The binder covered a patch of human threonylcarbamoyl-AMP synthase made up of a helix near the start of the chain, a β-strand, and the short helix and loop leading into that strand. Every structure and binding effect described here was computed rather than measured.

Target sequence: VQAASPERAGWTEALRAAVAELRAGAVVAVPTDTLYGLACAASCSAALRAVYRLKGRSEAKPLAVCLGRVADVYRYCRVRVPEGLLKDLLPGPVTLVMERSEELNKDLNPFTPLVGIRIPDHAFMQDLAQMFEGPLALTSANLSSQASSLNVEEFQDLWPQLSLVIDGGQIGDGQSPECRLGSTVVDLSVPGKFGIIRPGCALESTTAILQQKYGLLPSHASYL

Starting minibinder, 71 residues: MILLIGKHHFLDVEFEDDDRYAIVRNKRTGEEKRVRAEFLRKIEVNGEEYAVYRIDFLGLSFEVLEKKRRR

Predicted starting complex, target first:
């Protein structure tokens, strides 16, 4: 079942349930604009560890941070690009990697000064992050050895380990390999430059904005 | 729809002996209601069998996993 509009009575109750579980340090599965994700409070180190154990994920691999508004990016990152660039890409199917601020939990991705920021183009996720009022750690809802998930049944092996699963329905049509690529991940930590860490589902549109509108130069080879 | 699994900080679900009804309690308000539990399917995860039921509460439709006791 696809997520209802913000005006439906069940919408607010689903948000309240998810916020309550997140504040309790639980791991919640959520729909996003690209893939189903696992979310937890980024401030809760026990929850962060639970995500890694649940996925069998190497602790050397970072988690993304989901925020509710572009303005929140300035609290958690050292932003070295124009605000218009952030607003052109966020919300959207992109992850923007920037230098972290001191505001983020030191146990989140402790091996790097960088953080990947998401504001998914998904009404439920934007409302959730805004109602939670803090950074959410976010990663794809699958075991590290398995394909990403576009519906809740595709990760049902994880269900008993989750406190709550929000069923927003099928993401995309599920028929092309491109549906499962996940977000385009871009390194924006070096002024004037961009690097593509992961091509993802929005590579062409993202690189066009970065190069043509904002004049950023690629710092690594891109395939054209 | 919300899928409830295991312990929750906001909701208790306690199935009656025949699994046709459940007592659902909002842990924060104490609101309690006997609701119909509709069996949907069985699933197996890591060698454990769960029955999946649909219940309606708080304006939402929940799918609740119930791990069956061994006889």
């Amino acid at each position: 079942v696809q997520a209802a509009s913000p005006e439906r009575a069940g919408w607010t109750e689903a948000l309240r349930a998810a916020v309550a579980e997140l504040r309790a340090g639980a791991v919640v599965a959520v729909p996003t604009d690209t893939l189903y994700g696992l979310a937890c409070a980024a401030s809760c180190s026990a929850a962060l560890r639970a995500v890694y154990r649940l996925k069998g994920r190497s602790e050397a691999k970072p988690l993304a941070v989901c925020l509710g508004r572009v303005a929140d990016v300035y609290r958690y990152c050292r932003v070295r690009v124009p605000e218009g660039l952030l607003k052109d890409l966020l919300p959207g199917p992109v992850t923007l990697v920037m230098e972290r601020s001191e505001e983020l939990n030191k146990d989140l991705n402790p091996f790097t000064p960088l953080v990947g920021i998401r504001i998914p183009d998904h009404a439920f996720m934007q409302d959730l992050a805004q109602m939670f009022e803090g950074p959410l750690a976010l990663t794809s809802a699958n075991l590290s050895s398995q394909a990403s998930s576009l519906n809740v049944e595709e990760f049902q092996d994880l269900w008993p380990q989750l406190s709550l699963v929000i069923d927003g329905g099928q993401i995309g049509d599920g028929q092309s390999p491109e549906c499962r690529l996940g977000s385009t991940v871009v390194d924006l930590s070096v002024p004037g430059k961009f690097g593509i860490i992961r091509p993802g589902c929005a590579l062409e549109s993202t690189t066009a904005i970065l190069q043509q509108k904002y004049g950023l130069l690629p710092s690594h080879a891109s395939y054209l | 729809m919300i899928l409830l699994i295991g312990k929750h900080h906001f909701l208790d679900v306690e199935f009656e002996d025949d699994d046709r009804y459940a007592i659902v309690r909002n842990k924060r308000t104490g609101e309690e209601k006997r609701v119909r539990a509709e069996f949907l399917r069985k699933i197996e995860v890591n060698g454990e069998e769960y029955a999946v039921y649909r219940i309606d509460f708080l304006g939402l439709s929940f799918e609740v996993l119930e791990k069956k006791r061994r006889r």

At the outset, the binder's first strand paired with the target's strand around V165, and the following loop lay against target A17 and E21. Each variant was built on the best design so far, called the baseline.

Introducing I2→K/G6→V/H8→N/F10→Y left predicted binding about the same. Binder Y10 used its added hydroxyl to hydrogen-bond with target E13, while K2 traded isoleucine's hydrophobic packing for a backbone hydrogen bond to target D167. V6 and N8 only grazed the target. Gains and losses may have cancelled, and the starting design remained the baseline.

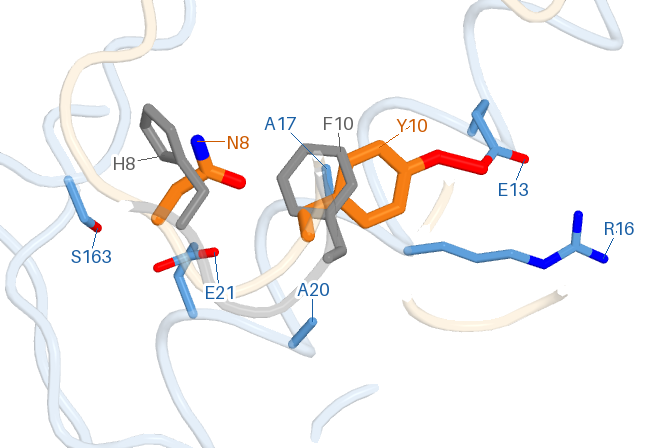
F10→Y and H8→N near target E13, E21 and S163, with old side chains gray, new ones orange and target residues blue. Dashes in these pictures mark polar contacts in a single prediction; the text goes by what most predictions agree on, which may be fewer bonds.

The H8→S/F10→Y variant was predicted to leave the binder better able to bind. Binder S8 hydrogen-bonded to target E21, which histidine had hardly reached, and Y10 again bonded to target E13 and lay against R16 and A17. Hydroxyl groups plausibly suited these two glutamates, though neither replacement was tested alone. Both were carried forward.

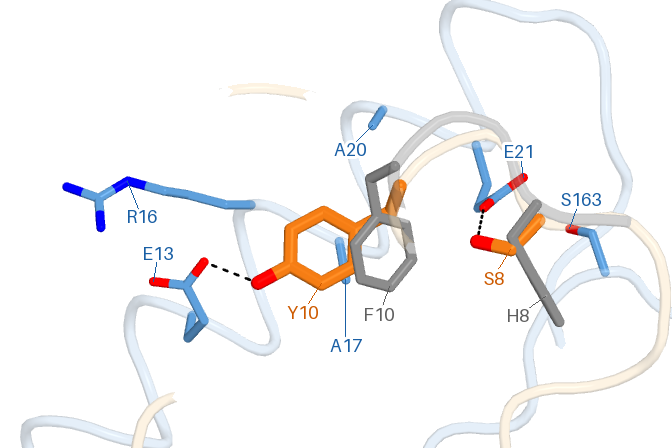
F10→Y and H8→S beside target E13, R16, A17 and E21.

Computed affinity after L3→E/S8→R/V45→Q/L65→F stood far below that of the baseline. No reliable bound structure emerged, so only the old contacts offered clues. Binder L3 had rested on target W159 and V165, where a charge would probably be costly to bury, but the other replacements also altered interface residues. None was kept.

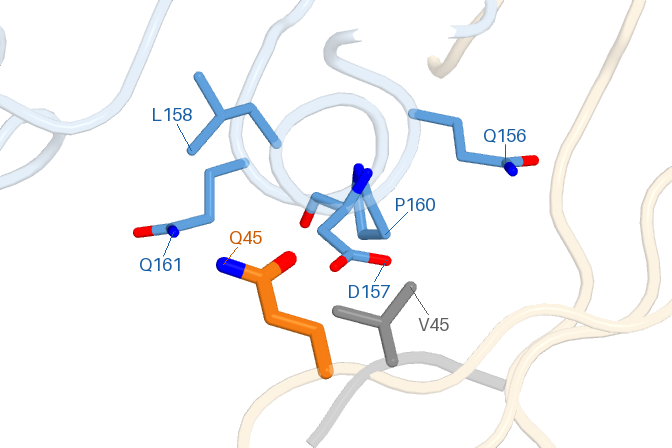
V45→Q with target Q156, D157, P160 and Q161.

When I2→K/L4→I was introduced, modelled binding improved. Binder K2 formed salt bridges with target E153 and D167, plus a backbone bond to D167. Binder position 4 moved from touching target L164 to sitting against V152, W159 and V165, with a backbone bond to V165. The strand seemed to have shifted its pairing, matching lysine with acids and isoleucine with a hydrophobic patch. This became the baseline.

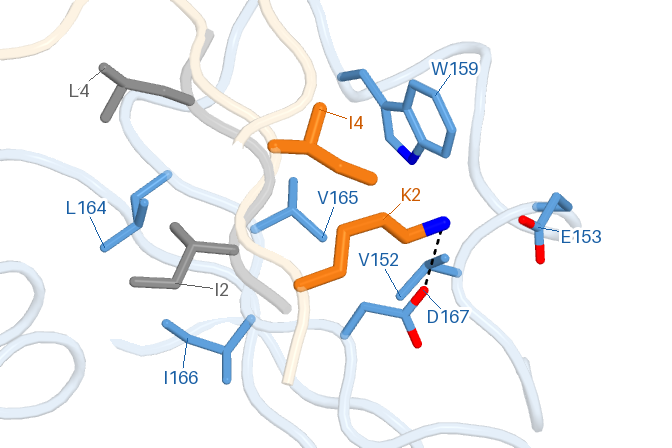
I2→K and L4→I with target V152, E153, W159, V165 and D167.

According to the prediction, the E63→L/V64→A variant bound much as the baseline did. Neither position, both on the binder's seventh strand, held a lasting contact with the target before or after. A few contacts changed elsewhere without evident benefit, and the baseline stayed.

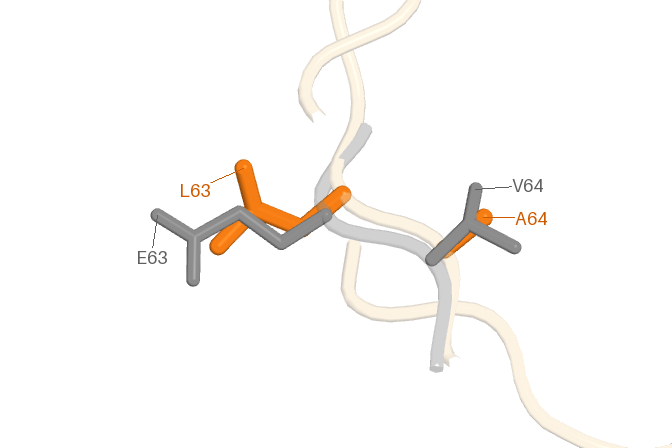
E63→L and V64→A, with no target residue near enough to draw.

All told, the D12→E/V64→A variant probably bound more weakly in the model, and it was set aside. Neither position engaged the target. Binder H9 lost its hold on target E21 while G6 and K7 gained contacts around target P160 and L162, so the contacts gave no clear explanation.

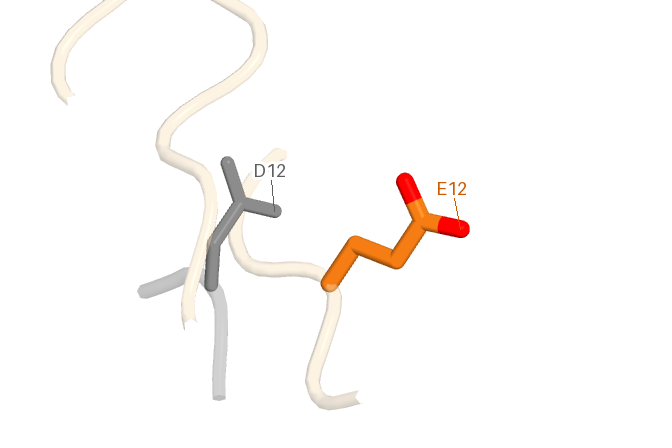
D12→E, with no target residue close enough to show.

Introducing I4→L/Y10→P/E14→R/N26→D sharply lowered predicted binding, and the binder could no longer be placed with confidence. Binder Y10 and N26 had both hydrogen-bonded to target E13. Proline lacks tyrosine's ring and hydroxyl, and aspartate would bring a like charge toward that glutamate. Either could have contributed, and the baseline was unchanged.

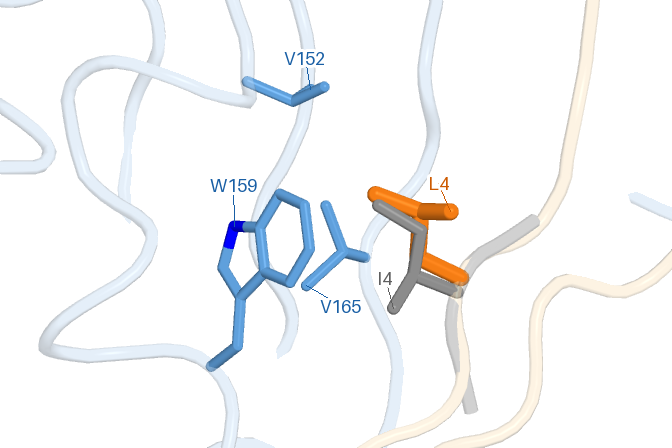
I4→L with target V152, W159 and V165.

The G6→A/D12→E/F62→I/V64→A variant was expected to make the binder better at binding its target. In the binder's loop, A6 gave up glycine's backbone bond to target S163 and settled against P160, while neighboring K7 gained contacts with target Q161 and L162. The other replaced positions made no lasting contact. That made the loop a tempting explanation, though A6 was never isolated. All four replacements entered the baseline.

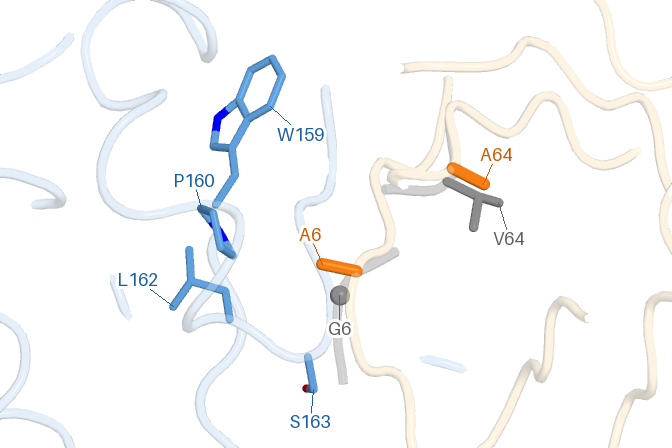
G6→A and V64→A, shown with target W159, P160, L162 and S163.

Predicted affinity after A6→L/Y50→V fell far below the baseline's, and the pair was dropped. Binder L6 still reached target P160, but V50 lost the contact that tyrosine had made there, and binder K7 let go of target Q161 and L162. Aromatic rings stack well on proline, so losing one may have hurt, as may the extra bulk in the loop.

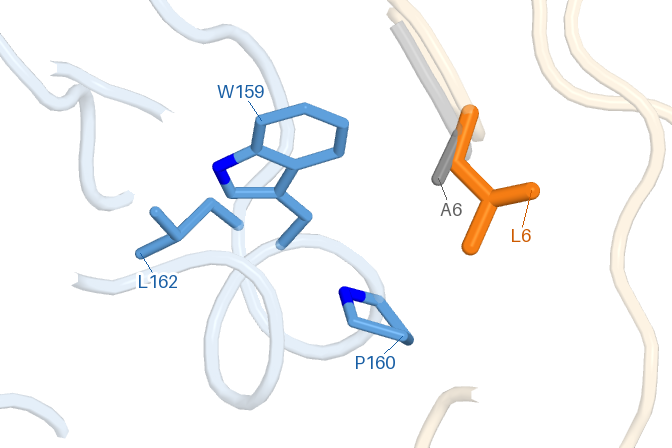
A6→L beside target W159, P160 and L162.

With I4→L/S8→G/Y10→K/R28→K in the binder, computed binding weakened greatly. Binder G8 lost serine's hydrogen bond to target E21, K10 lost tyrosine's bond to target E13, and K28 lost arginine's salt bridge to that same glutamate. Binder L4 also no longer met target V152. Positive charge alone apparently could not hold the target helix, and nothing was retained.

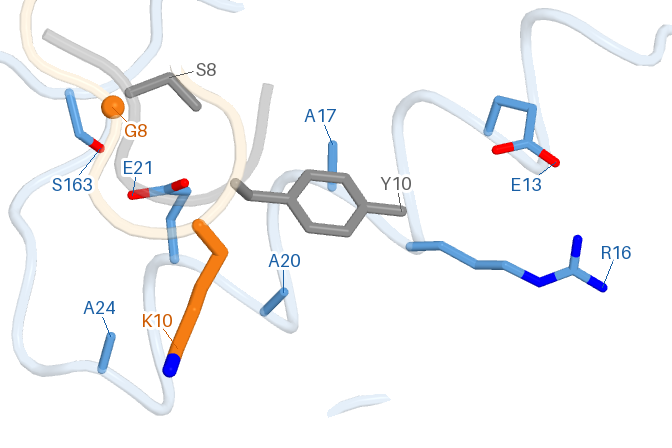
Y10→K and S8→G along target E13, A17, A20, E21 and A24.

According to the prediction, the L3→K/K7→H variant bound far worse than the baseline, with no trustworthy arrangement of the complex. Binder L3 had nestled against target A14 and L164, a nonpolar spot likely to disfavor lysine. Histidine may also have disturbed binder K7's contacts with target Q161 and L162. Both replacements were discarded.

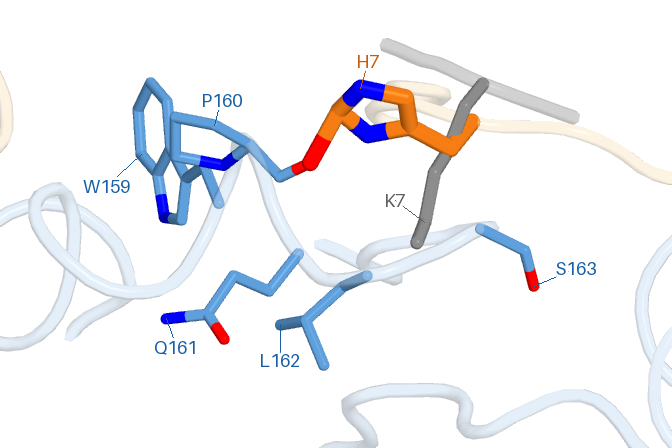
K7→H near target P160, Q161 and L162.

All told, the K2→R/V45→K variant was modelled as binding more weakly, so the baseline stood. Binder R2 formed salt bridges with target E153 and D167, suggesting that the trouble lay elsewhere. Binder K45 only skimmed target D157 and P160, where the compact valine had fitted, and binder K7 lost its contacts with target Q161 and L162.

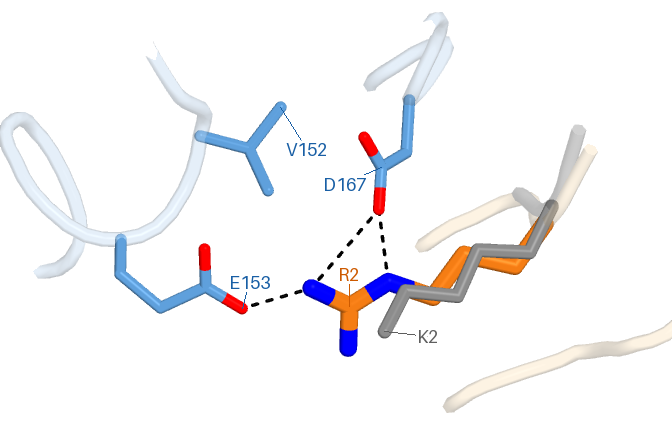
K2→R with target V152, E153 and D167.

Introducing A6→I/K7→V/N26→R/V45→Y lowered predicted binding despite several new contacts. Binder I6 spread across target W159, P160 and L162, Y45 hydrogen-bonded to target Q161, and R26 formed a salt bridge with target E13. However, binder R28 lost its own bridge to that glutamate, and V7 lacked lysine's bond to the target Q161 backbone. The losses may have outweighed the gains, and the variant was not adopted.

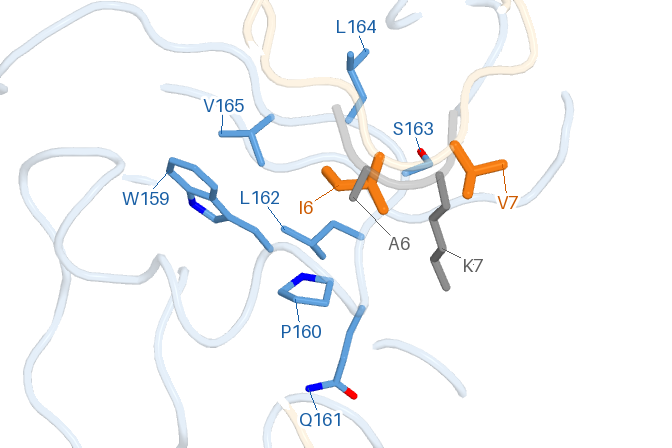
A6→I and K7→V along the target stretch from W159 to V165.

The K2→I/I4→L/K7→S/Y10→L variant was predicted to leave the binder much less able to bind. Backbone bonds at binder positions 2, 4 and 10 survived, but the salt bridge to target D167, the packing against target V152 and the hydrogen bonds to target Q161 and E13 from positions 7 and 10 disappeared. Backbone pairing seemingly could not make up for those side chains, and the baseline held.

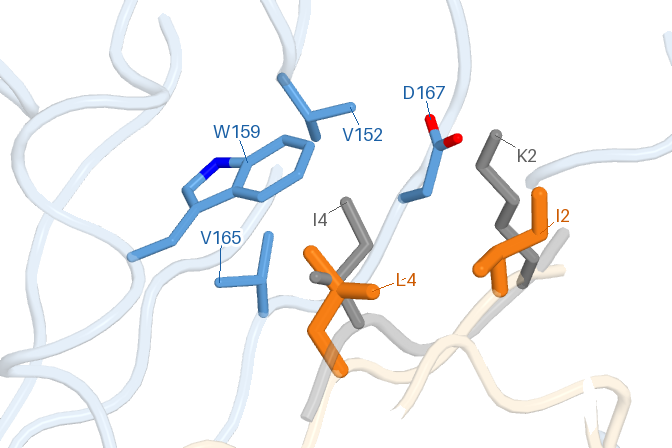
I4→L and K2→I with target V152, W159, V165 and D167.

The best design overall carried I2→K/L4→I/G6→A/H8→S/F10→Y/D12→E/F62→I/V64→A. Its interface was modelled with confidence, and its predicted binding was far better than that of the starting design.

Final sequence: MKLIIAKSHYLEVEFEDDDRYAIVRNKRTGEEKRVRAEFLRKIEVNGEEYAVYRIDFLGLSIEALEKKRRR

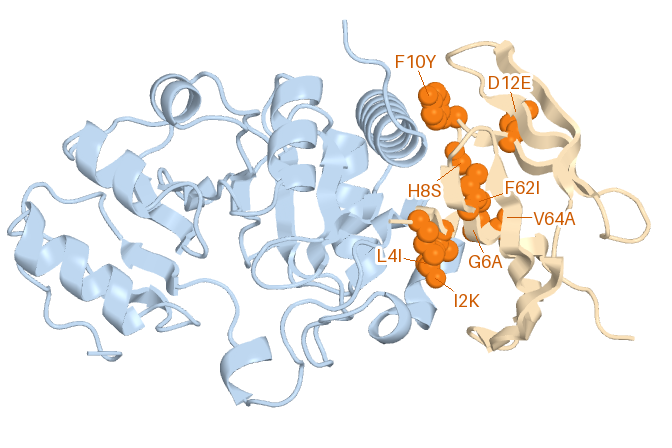
The final complex, with the target pale blue, the binder pale orange and side chains that differ from the start as orange spheres.

For this target, the predictions favored a paired first strand in the binder, with a positive side chain at position 2 facing target D167, leucine at 3 against target A14 and L164, and isoleucine at 4 against target V152, W159 and V165. Along the target helix bearing E13 and E21, they favored hydrogen-bond donors: binder S8, Y10, N26 and R28. Around target P160, they preferred a small alanine at binder position 6, lysine at 7, a compact valine at 45 and an aromatic ring at 50.

They disfavored variants that put a charge at binder position 3, removed Y10 or Y50, replaced K7, or enlarged A6 or V45. Because replacements always came in groups, each of these single-position preferences remained an inference.